The target here is PTS Lac IIB from *Bombilactobacillus mellis*, a component of a bacterial sugar-uptake system. The sequence used may be only one domain of the protein.

Target sequence: MKKILLVCNSGMSTAMLAQKMNKAAPDQFSVMAKGEGEFLDFVADQDIVMVAPQIRYLIPQMRKELTKDIPVIGIDPRSYGLMRAQEILAAAQAELAKSEAL

The binder is an 80-residue minibinder that lays two helices against the target.

Starting design: GDEDEEDDDLKDIAALKAILKAFDRKWEKFFMRLRKILESDGDGGGGKDELRKLMRDFDRIIERMDKVNDALEKKMEKKS

Here is the predicted structure of the unmutated complex.
Amino acid sequence: MKKILLVCNSGMSTAMLAQKMNKAAPDQFSVMAKGEGEFLDFVADQDIVMVAPQIRYLIPQMRKELTKDIPVIGIDPRSYGLMRAQEILAAAQAELAKSEAL
Amino acid sequence: GDEDEEDDDLKDIAALKAILKAFDRKWEKFFMRLRKILESDGDGGGGKDELRKLMRDFDRIIERMDKVNDALEKKMEKKS
Repeated sequence: MKKILLVCNSGMSTAMLAQKMNKAAPDQFSVMAKGEGEFLDFVADQDIVMVAPQIRYLIPQMRKELTKDIPVIGIDPRSYGLMRAQEILAAAQAELAKSEAL
Repeated sequence: GDEDEEDDDLKDIAALKAILKAFDRKWEKFFMRLRKILESDGDGGGGKDELRKLMRDFDRIIERMDKVNDALEKKMEKKS
């Protein structure tokens, strides 16, 4: 089971998205949503960080702050706004597959 | 730089961040409009055209937000 940390600036939309993602792939992924100010407290046992489009600009800084070597990627804004959980999970799976192939 | 535009850059960063933080409200409004179109039975003749217009407005918002994110990333990268 892979663990996804969704990071947002605050808002109910990301919590709803995490819930939909958990329902779509309950045996493959465990998804939690946290704010940008607290994500470092929860990242230690996560496999990938996915960042809400409103704070995509923070990704380079977030990568520098991480001591764990895990992917940090932005969520596609269209998929996020439409809450297309399966597309977002597929993006997470594709990024994790890159780490294993290389 | 020796230029006095650093204070203007800080104002630009703050303004850009404010625009991006307002994005949650735009998502909520977009989602509510989309739900209304779908619940009003999109077979109402005008529903498909209204949906297409909504999606074009959504795409324009996304393009603007992508540009704002790009500008912020560049400004913040120079500071790191």

On helix 1, Lys17 and Leu20 pack against the target's Tyr57, Asp24 hydrogen-bonds to Gln54, Trp27 covers Tyr80 and Gly81, and Phe30 reaches Leu82. On helix 2, Met55 and Phe58 also meet Leu82, Asp59 forms a salt bridge with Arg78, and Ile62 packs on Pro77 and Arg78. Further along, Asp66, Asn69 and Asp70 hold Arg56, while Leu72, Glu73 and Met76 gather around Tyr57.

Nothing here is measured: the structures are models, and the effect of each mutation is inferred from how a structure predictor scores the interface. Each mutant is compared with the parent sequence, meaning the best design so far.

Q: What consequence does the combination of leucine in place of Ile62, alanine in place of Asp66 and isoleucine in place of Glu73 have for binding?

A: Almost none is predicted, so the parent sequence stays. All three sit on helix 2. Leu62 keeps the packing on Pro77 and Arg78, and Ile73 stays on Tyr57 but leaves Pro60. Ala66 loses the salt bridge with Arg56 but keeps its backbone hydrogen bond. Perhaps the loss is tolerable because Asp70 still offers Arg56 a negative charge.

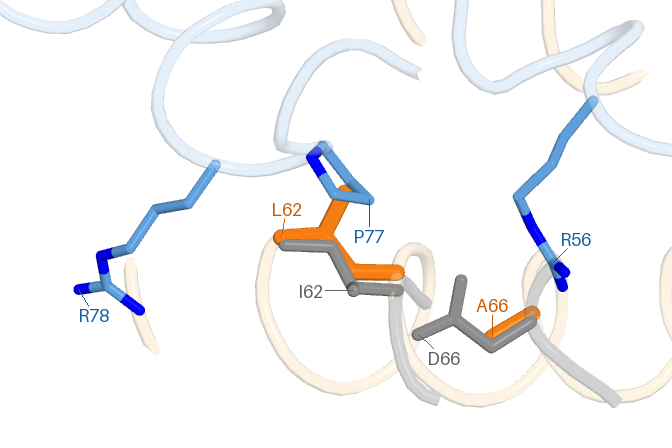
Leucine in place of Ile62 and alanine in place of Asp66, old side chains gray and new ones orange, near the target's Arg56, Pro77 and Arg78 in blue. Each close-up shows one of several predicted models, with close polar atoms joined by dashes; the text goes by what most predictions agree on, which may be fewer bonds.

Q: Is arginine in place of Lys53 expected to increase the affinity of the binder for the target?

A: No; no real change is expected, and the parent sequence is kept. This helix 2 position has no steady contact with the target before or after. The mutation also swaps one positive charge for another, which probably explains the small effect. Elsewhere, Glu73 stops packing on Pro60.

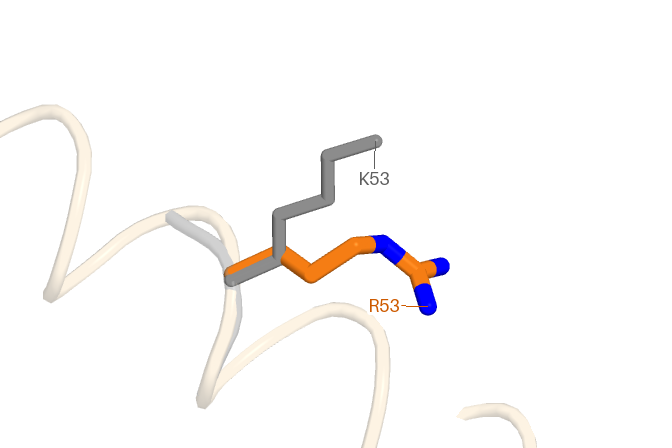
Arginine in place of Lys53, with no target residue close enough to be drawn.

Q: Briefly: isoleucine in place of Phe23 with phenylalanine in place of Leu72, and binding?

A: Little or no predicted effect; the parent sequence stands. On helix 1, Phe23 only grazes Gln54, and Ile23 makes no steady contact. On helix 2, Phe72 packs on Tyr57 just as Leu72 does, plausibly because both are hydrophobic. Glu73 gains a salt bridge with Arg56, while Met76 loses its packing on Tyr57.

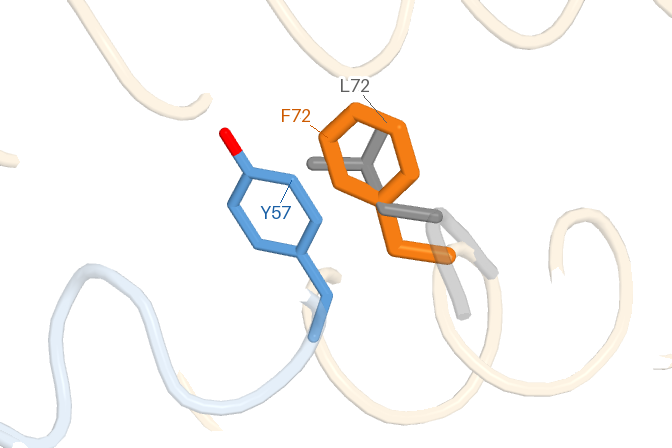
Phenylalanine in place of Leu72, beside the target's Tyr57.

Q: What happens to binding with asparagine in place of Asp24, glutamine in place of Met55 and arginine in place of Phe58?

A: Binding is predicted to become stronger, and this mutant becomes the parent sequence. On helix 1, Asn24 keeps the hydrogen bond to Gln54. On helix 2, Gln55 lets go of Leu82, and Arg58 packs only on Arg78, an awkward neighbor of like charge. Phe30 leaves Leu82 too, but Phe31 and Leu34 now cover it, and Glu28 hydrogen-bonds to Ser13. That fresh hydrophobic cover may help, though no single mutation can claim the credit.

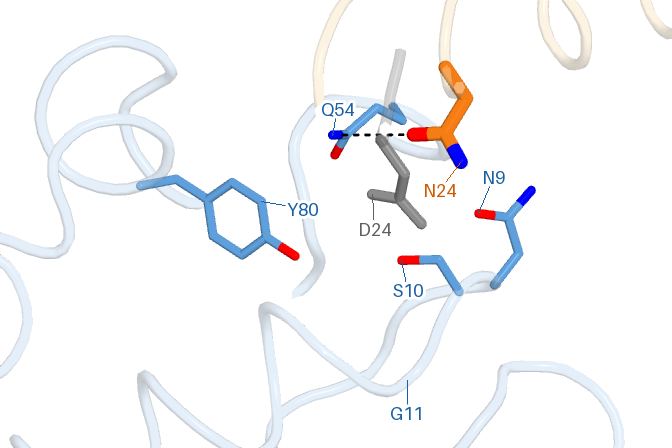
Asparagine in place of Asp24, near the target's Asn9, Ser10, Gly11, Gln54 and Tyr80.

Q: Is tyrosine in place of Trp27 expected to increase the affinity of the binder for the target?

A: Yes, an increase is expected, and the mutant is carried forward. In the parent sequence, Trp27 on helix 1 packs on Pro53, Gln54, Pro77, Tyr80 and Gly81. Tyr27 keeps Gln54, Pro77 and Tyr80, and its side chain hydrogen-bonds to the backbone of Pro77 and Gly81. Nearby, Asn24 gains a bond to the backbone of Gln54, and Glu28 switches from Ser13 to Gln54. A likely reading is that a smaller aromatic with a polar hydroxyl trades some packing for useful hydrogen bonds.

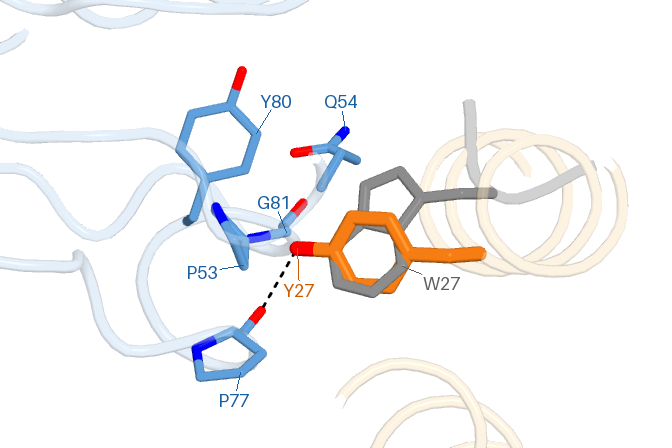
Tyrosine in place of Trp27, among the target's Pro53, Gln54, Pro77, Tyr80 and Gly81.

Q: Briefly: alanine in place of Asp59 with tryptophan in place of Leu72, and binding?

A: Predicted to be badly impaired; the parent sequence stays. Both positions are on helix 2, where Asp59 pairs with Arg78 and Leu72 packs on Tyr57. The model no longer places this mutant reliably, so its new contacts can't be read. Alanine cannot form the salt bridge, which may contribute, but the two mutations are not separated.

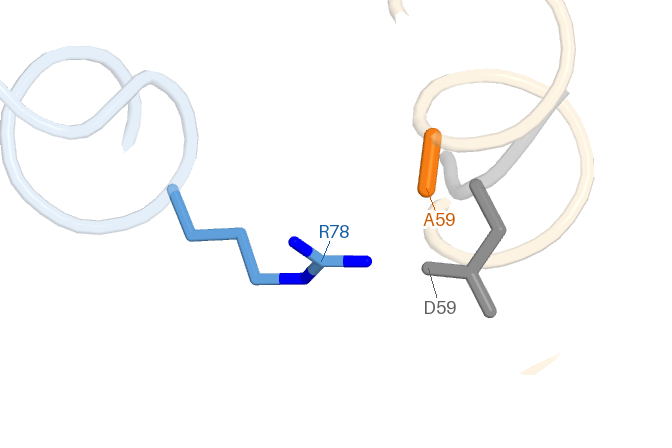
Alanine in place of Asp59, laid onto the earlier design's pose, near the target's Arg78.

Q: What consequence do isoleucine in place of Asp9 and alanine in place of Glu63 have for binding?

A: Binding is predicted to become stronger, and this mutant is the new parent sequence. Neither Asp9 on helix 1 nor Glu63 on helix 2 steadily touches the target, and nor do their replacements. The one recorded gain is a salt bridge between Glu73 and Arg56. The contacts do not really explain the improvement.

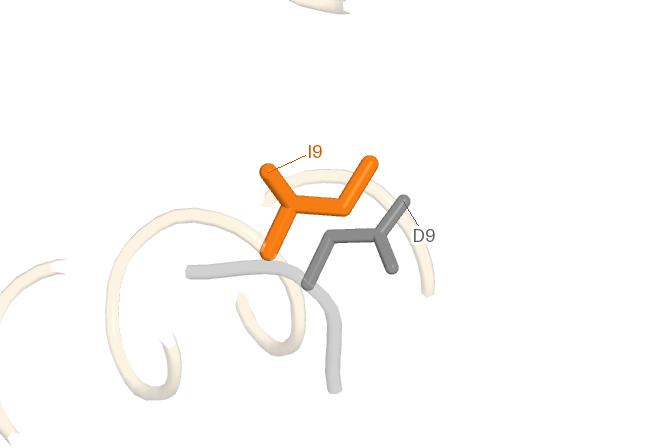
Isoleucine in place of Asp9, with no target residue close enough to be drawn.

Q: Is the pairing of aspartate in place of Asn24 and glutamine in place of Arg35 expected to increase affinity?

A: No; a large decrease is expected, and the parent sequence is kept. Both sit on helix 1. Asp24 hydrogen-bonds to Asn9 and Gln54, but the bond to Gln54's backbone is gone. Arg35 bonds to the backbone of Gly81 and packs on Leu82 and Met83; Gln35 does none of this steadily. Tyr27 also loses its bond to Gly81's backbone, and Glu28 its bond to Gln54. Gln35 is shorter and uncharged, which may explain its lost contacts, but the blame can't be divided.

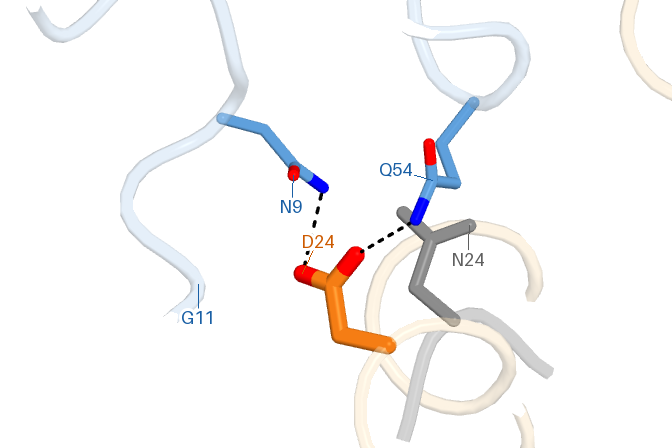
Aspartate in place of Asn24, with the old binder laid onto the new pose, near the target's Asn9, Gly11 and Gln54.

Q: Briefly: methionine in place of Phe31 with asparagine in place of Asp59, and binding?

A: Predicted to be impaired; the parent sequence remains. On helix 1, Met31 still packs on Gly81 and Leu82 but leaves Arg78. On helix 2, Asn59 has no charge to pair with Arg78, and the salt bridge disappears. Arg78 therefore loses two partners at once, and Ile62 withdraws from it as well. That is a plausible cause, shared between the mutations.

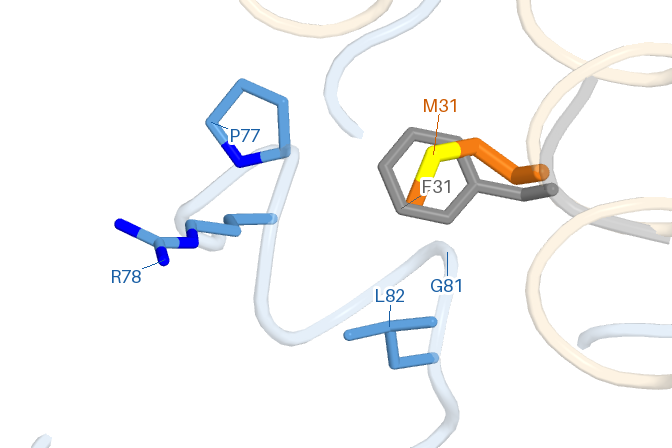
Methionine in place of Phe31, near the target's Pro77, Arg78, Gly81 and Leu82.

Q: What consequence do tyrosine in place of Arg35 and tyrosine in place of Leu38 have for binding?

A: Binding is predicted to become much weaker, so the parent sequence stays. On helix 1, Tyr35 still packs on Leu82 and Met83 and adds contacts with the target's Lys20, but the bond to Gly81's backbone is lost. Tyr38 packs on Leu82, which Leu38 only grazes. Losing the Gly81 bond may matter, yet the contacts alone don't account for so large a drop.

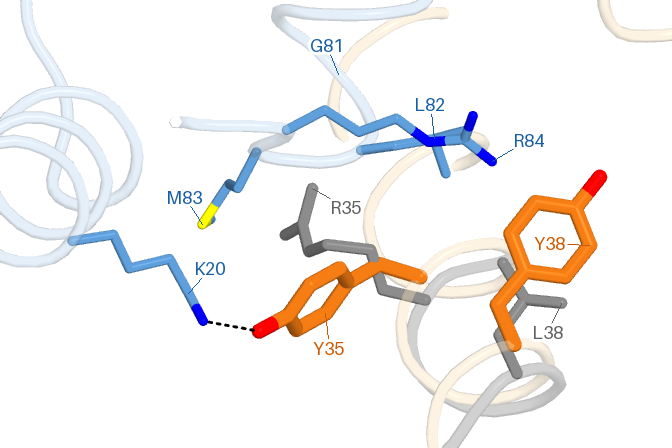
Tyrosine in place of Arg35 and of Leu38, near the target's Lys20, Gly81, Leu82, Met83 and Arg84.

Q: Is the combination of glutamine in place of Asp12 and isoleucine in place of Glu73 expected to increase affinity?

A: Yes, an increase is expected, and this mutant becomes the parent sequence. Position 12, on helix 1, has no steady target contact either way. On helix 2, Ile73 gives up Glu73's salt bridge with Arg56 but still packs on Tyr57 and Pro60. A hydrophobic side chain suits those two neighbors, and Asp66 and Asp70 still pair with Arg56. The benefit can't be assigned to one mutation.

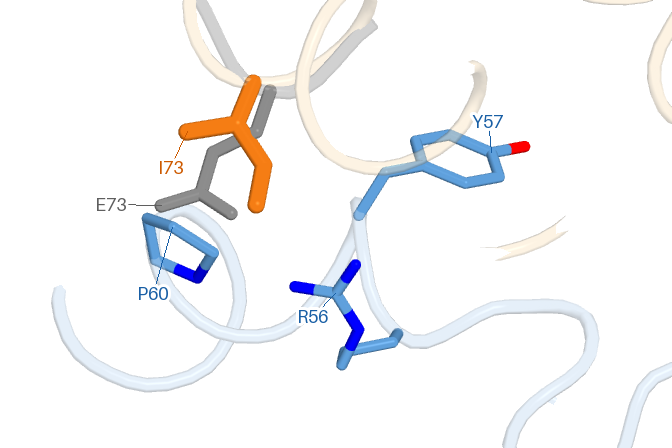
Isoleucine in place of Glu73, near the target's Arg56, Tyr57 and Pro60.

Q: Briefly: leucine in place of Lys17 with methionine in place of Asp59, and binding?

A: Predicted to be badly impaired; the parent sequence is kept. On helix 1, Leu17 packs on Tyr57 as Lys17 does. On helix 2, Met59 packs on Arg78 and Leu82 but cannot form the salt bridge. The whole binder shifts, and Tyr27 loses its packing on Pro77 and its bond to that residue's backbone. The missing charge at 59 is one likely factor, though the pair leaves this open.

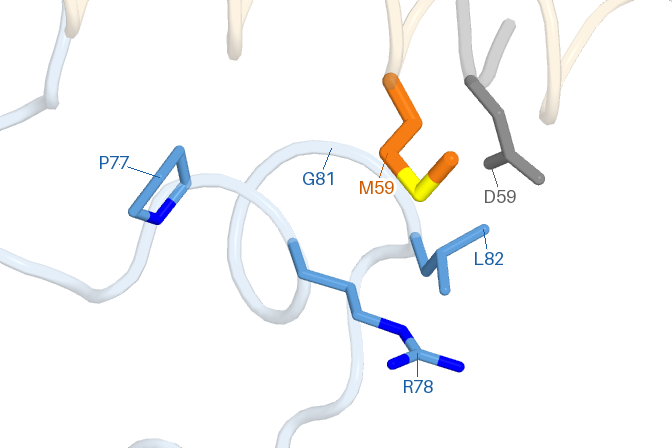
Methionine in place of Asp59, with the old binder laid onto the new pose, near the target's Pro77, Arg78, Gly81 and Leu82.

Q: What follows for binding from glutamine in place of Arg35, methionine in place of Asp59 and leucine in place of Ile62?

A: Binding is predicted to become weaker, and the parent sequence stays. Again the pose shifts. Gln35 moves to Met16, Met59 packs on Arg78, Gly81 and Leu82 without a salt bridge, and Leu62 now touches Pro53, Gln54, Pro77 and Tyr80. Asn24 loses its hold on Gln54. Extra hydrophobic contact apparently doesn't make up for the lost polar ones.

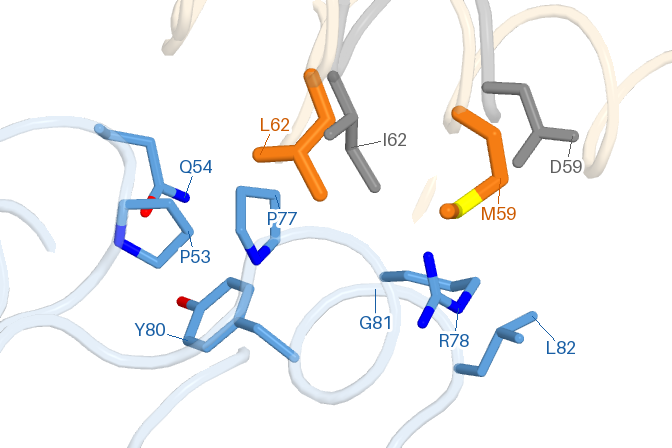
Leucine in place of Ile62 and methionine in place of Asp59, with the old binder laid onto the new pose, near the target's Pro53, Gln54, Pro77, Arg78, Tyr80, Gly81 and Leu82.

Q: Is methionine in place of Asp59, on its own, expected to increase affinity?

A: No; a large decrease is expected, and the parent sequence is unchanged. This mutant isolates the position. Met59 packs on Arg78, Gly81 and Leu82, but the salt bridge is gone and the pose shifts, with Tyr27 no longer packing on Gln54. The likely lesson is that Arg78 needs a negative charge here more than it needs a greasy surface.

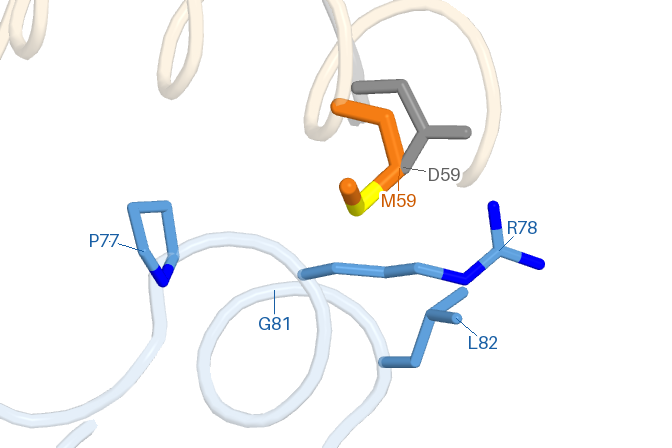
Methionine in place of Asp59, with the old binder laid onto the new pose, near the target's Pro77, Arg78, Gly81 and Leu82.

Q: Briefly: aspartate in place of Ile62 with arginine in place of Leu72, and binding?

A: Predicted to be badly impaired; the parent sequence stays. On helix 2, Ile62 packs on Pro77 and Arg78, and Leu72 on Tyr57. The mutant has no trustworthy predicted placement. Putting charges where two hydrophobic side chains pack is a reasonable explanation, though which one hurts more is unknown.

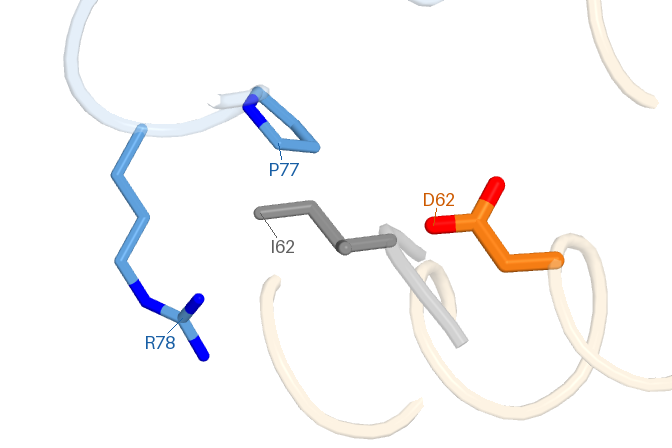
Aspartate in place of Ile62, laid onto the earlier design's pose, near the target's Pro77 and Arg78.

Q: What consequence do lysine in place of Leu34 and leucine in place of Asp66 have for binding?

A: Binding is predicted to become much weaker, so the parent sequence is retained. Leu34, on helix 1, packs on Leu82; Asp66, on helix 2, forms a salt bridge and a backbone hydrogen bond with Arg56. Once more the model finds no dependable pose. Lysine's charge suits Leu82 poorly, and leucine can't pair with Arg56, but the two effects are not separated.

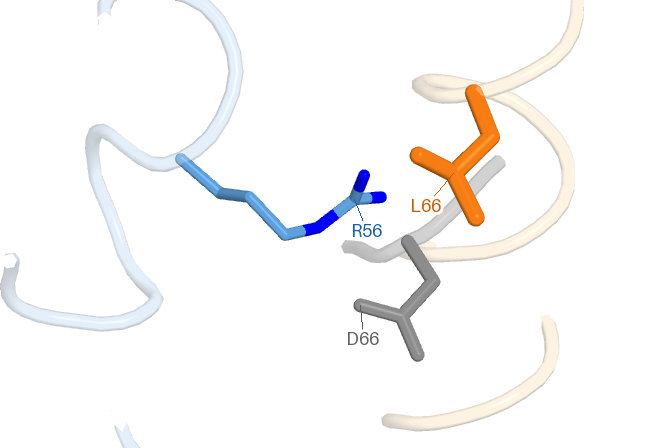
Leucine in place of Asp66, laid onto the earlier design's pose, near the target's Arg56.

Q: Is the pairing of tyrosine in place of Phe31 and tryptophan in place of Met76 expected to increase affinity?

A: No; a large decrease is expected, and the parent sequence holds. On helix 1, Tyr31 keeps Gly81 and Leu82 but loses Arg78. On helix 2, Trp76 merely skims Tyr57, where Met76 packs. Asn69 also loses its bond to Pro53's backbone. The bulkier tryptophan may fit poorly, but the mutations come as a pair.

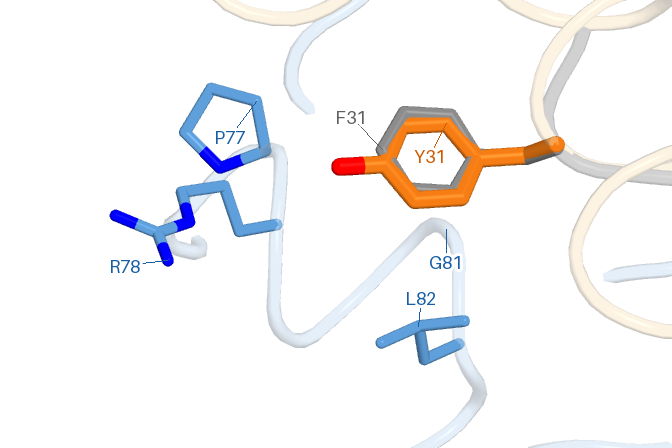
Tyrosine in place of Phe31, near the target's Pro77, Arg78, Gly81 and Leu82.

The best design overall is therefore the mutant that introduced Gln12 and Ile73, which also carries Ile9, Asn24, Tyr27, Gln55, Arg58 and Ala63. It is predicted to bind far better than the starting design, with a confidently modelled interface.

Final design: GDEDEEDDILKQIAALKAILKAFNRKYEKFFMRLRKILESDGDGGGGKDELRKLQRDRDRIIARMDKVNDALIKKMEKKS

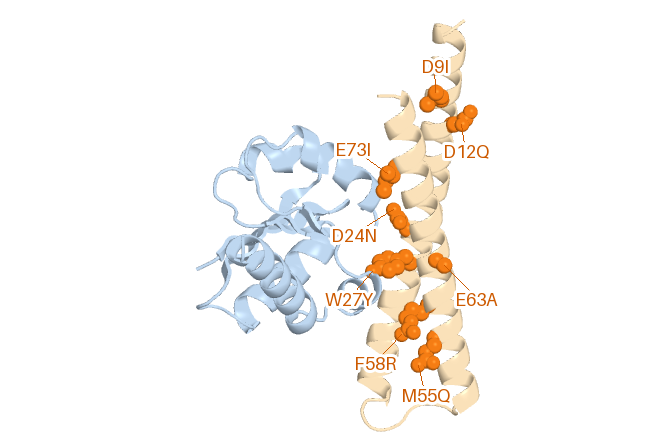
The whole final complex, target pale blue and binder pale orange, with the side chains that differ from the start shown as orange spheres.

What does this target want from a binder? The predictions favor an acid facing Arg78: Asp59 is the clearest case, since methionine alone is costly there and every other replacement tried falls in a weakened mutant. Arg56 also attracts acids, Asp66 and Asp70, although alanine at 66 is tolerated in one early combination. At position 27, tyrosine is favored over tryptophan, pairing aromatic packing with hydrogen bonds to the target's backbone.

Around Tyr57 and Pro60, hydrophobic side chains look suitable at 72, 73 and 76; phenylalanine at 72 passes, while tryptophan or arginine there appears only in failing pairs. Ile62 can probably become leucine, but aspartate is a poor bet. Leu82 favors hydrophobic cover from Phe31 and Leu34. Arg35, which reaches Gly81's backbone, and Asn24, which holds Gln54, look worth keeping, though neither was tested alone. Above all, avoid trading a salt bridge or a backbone-directed hydrogen bond for extra greasy contact.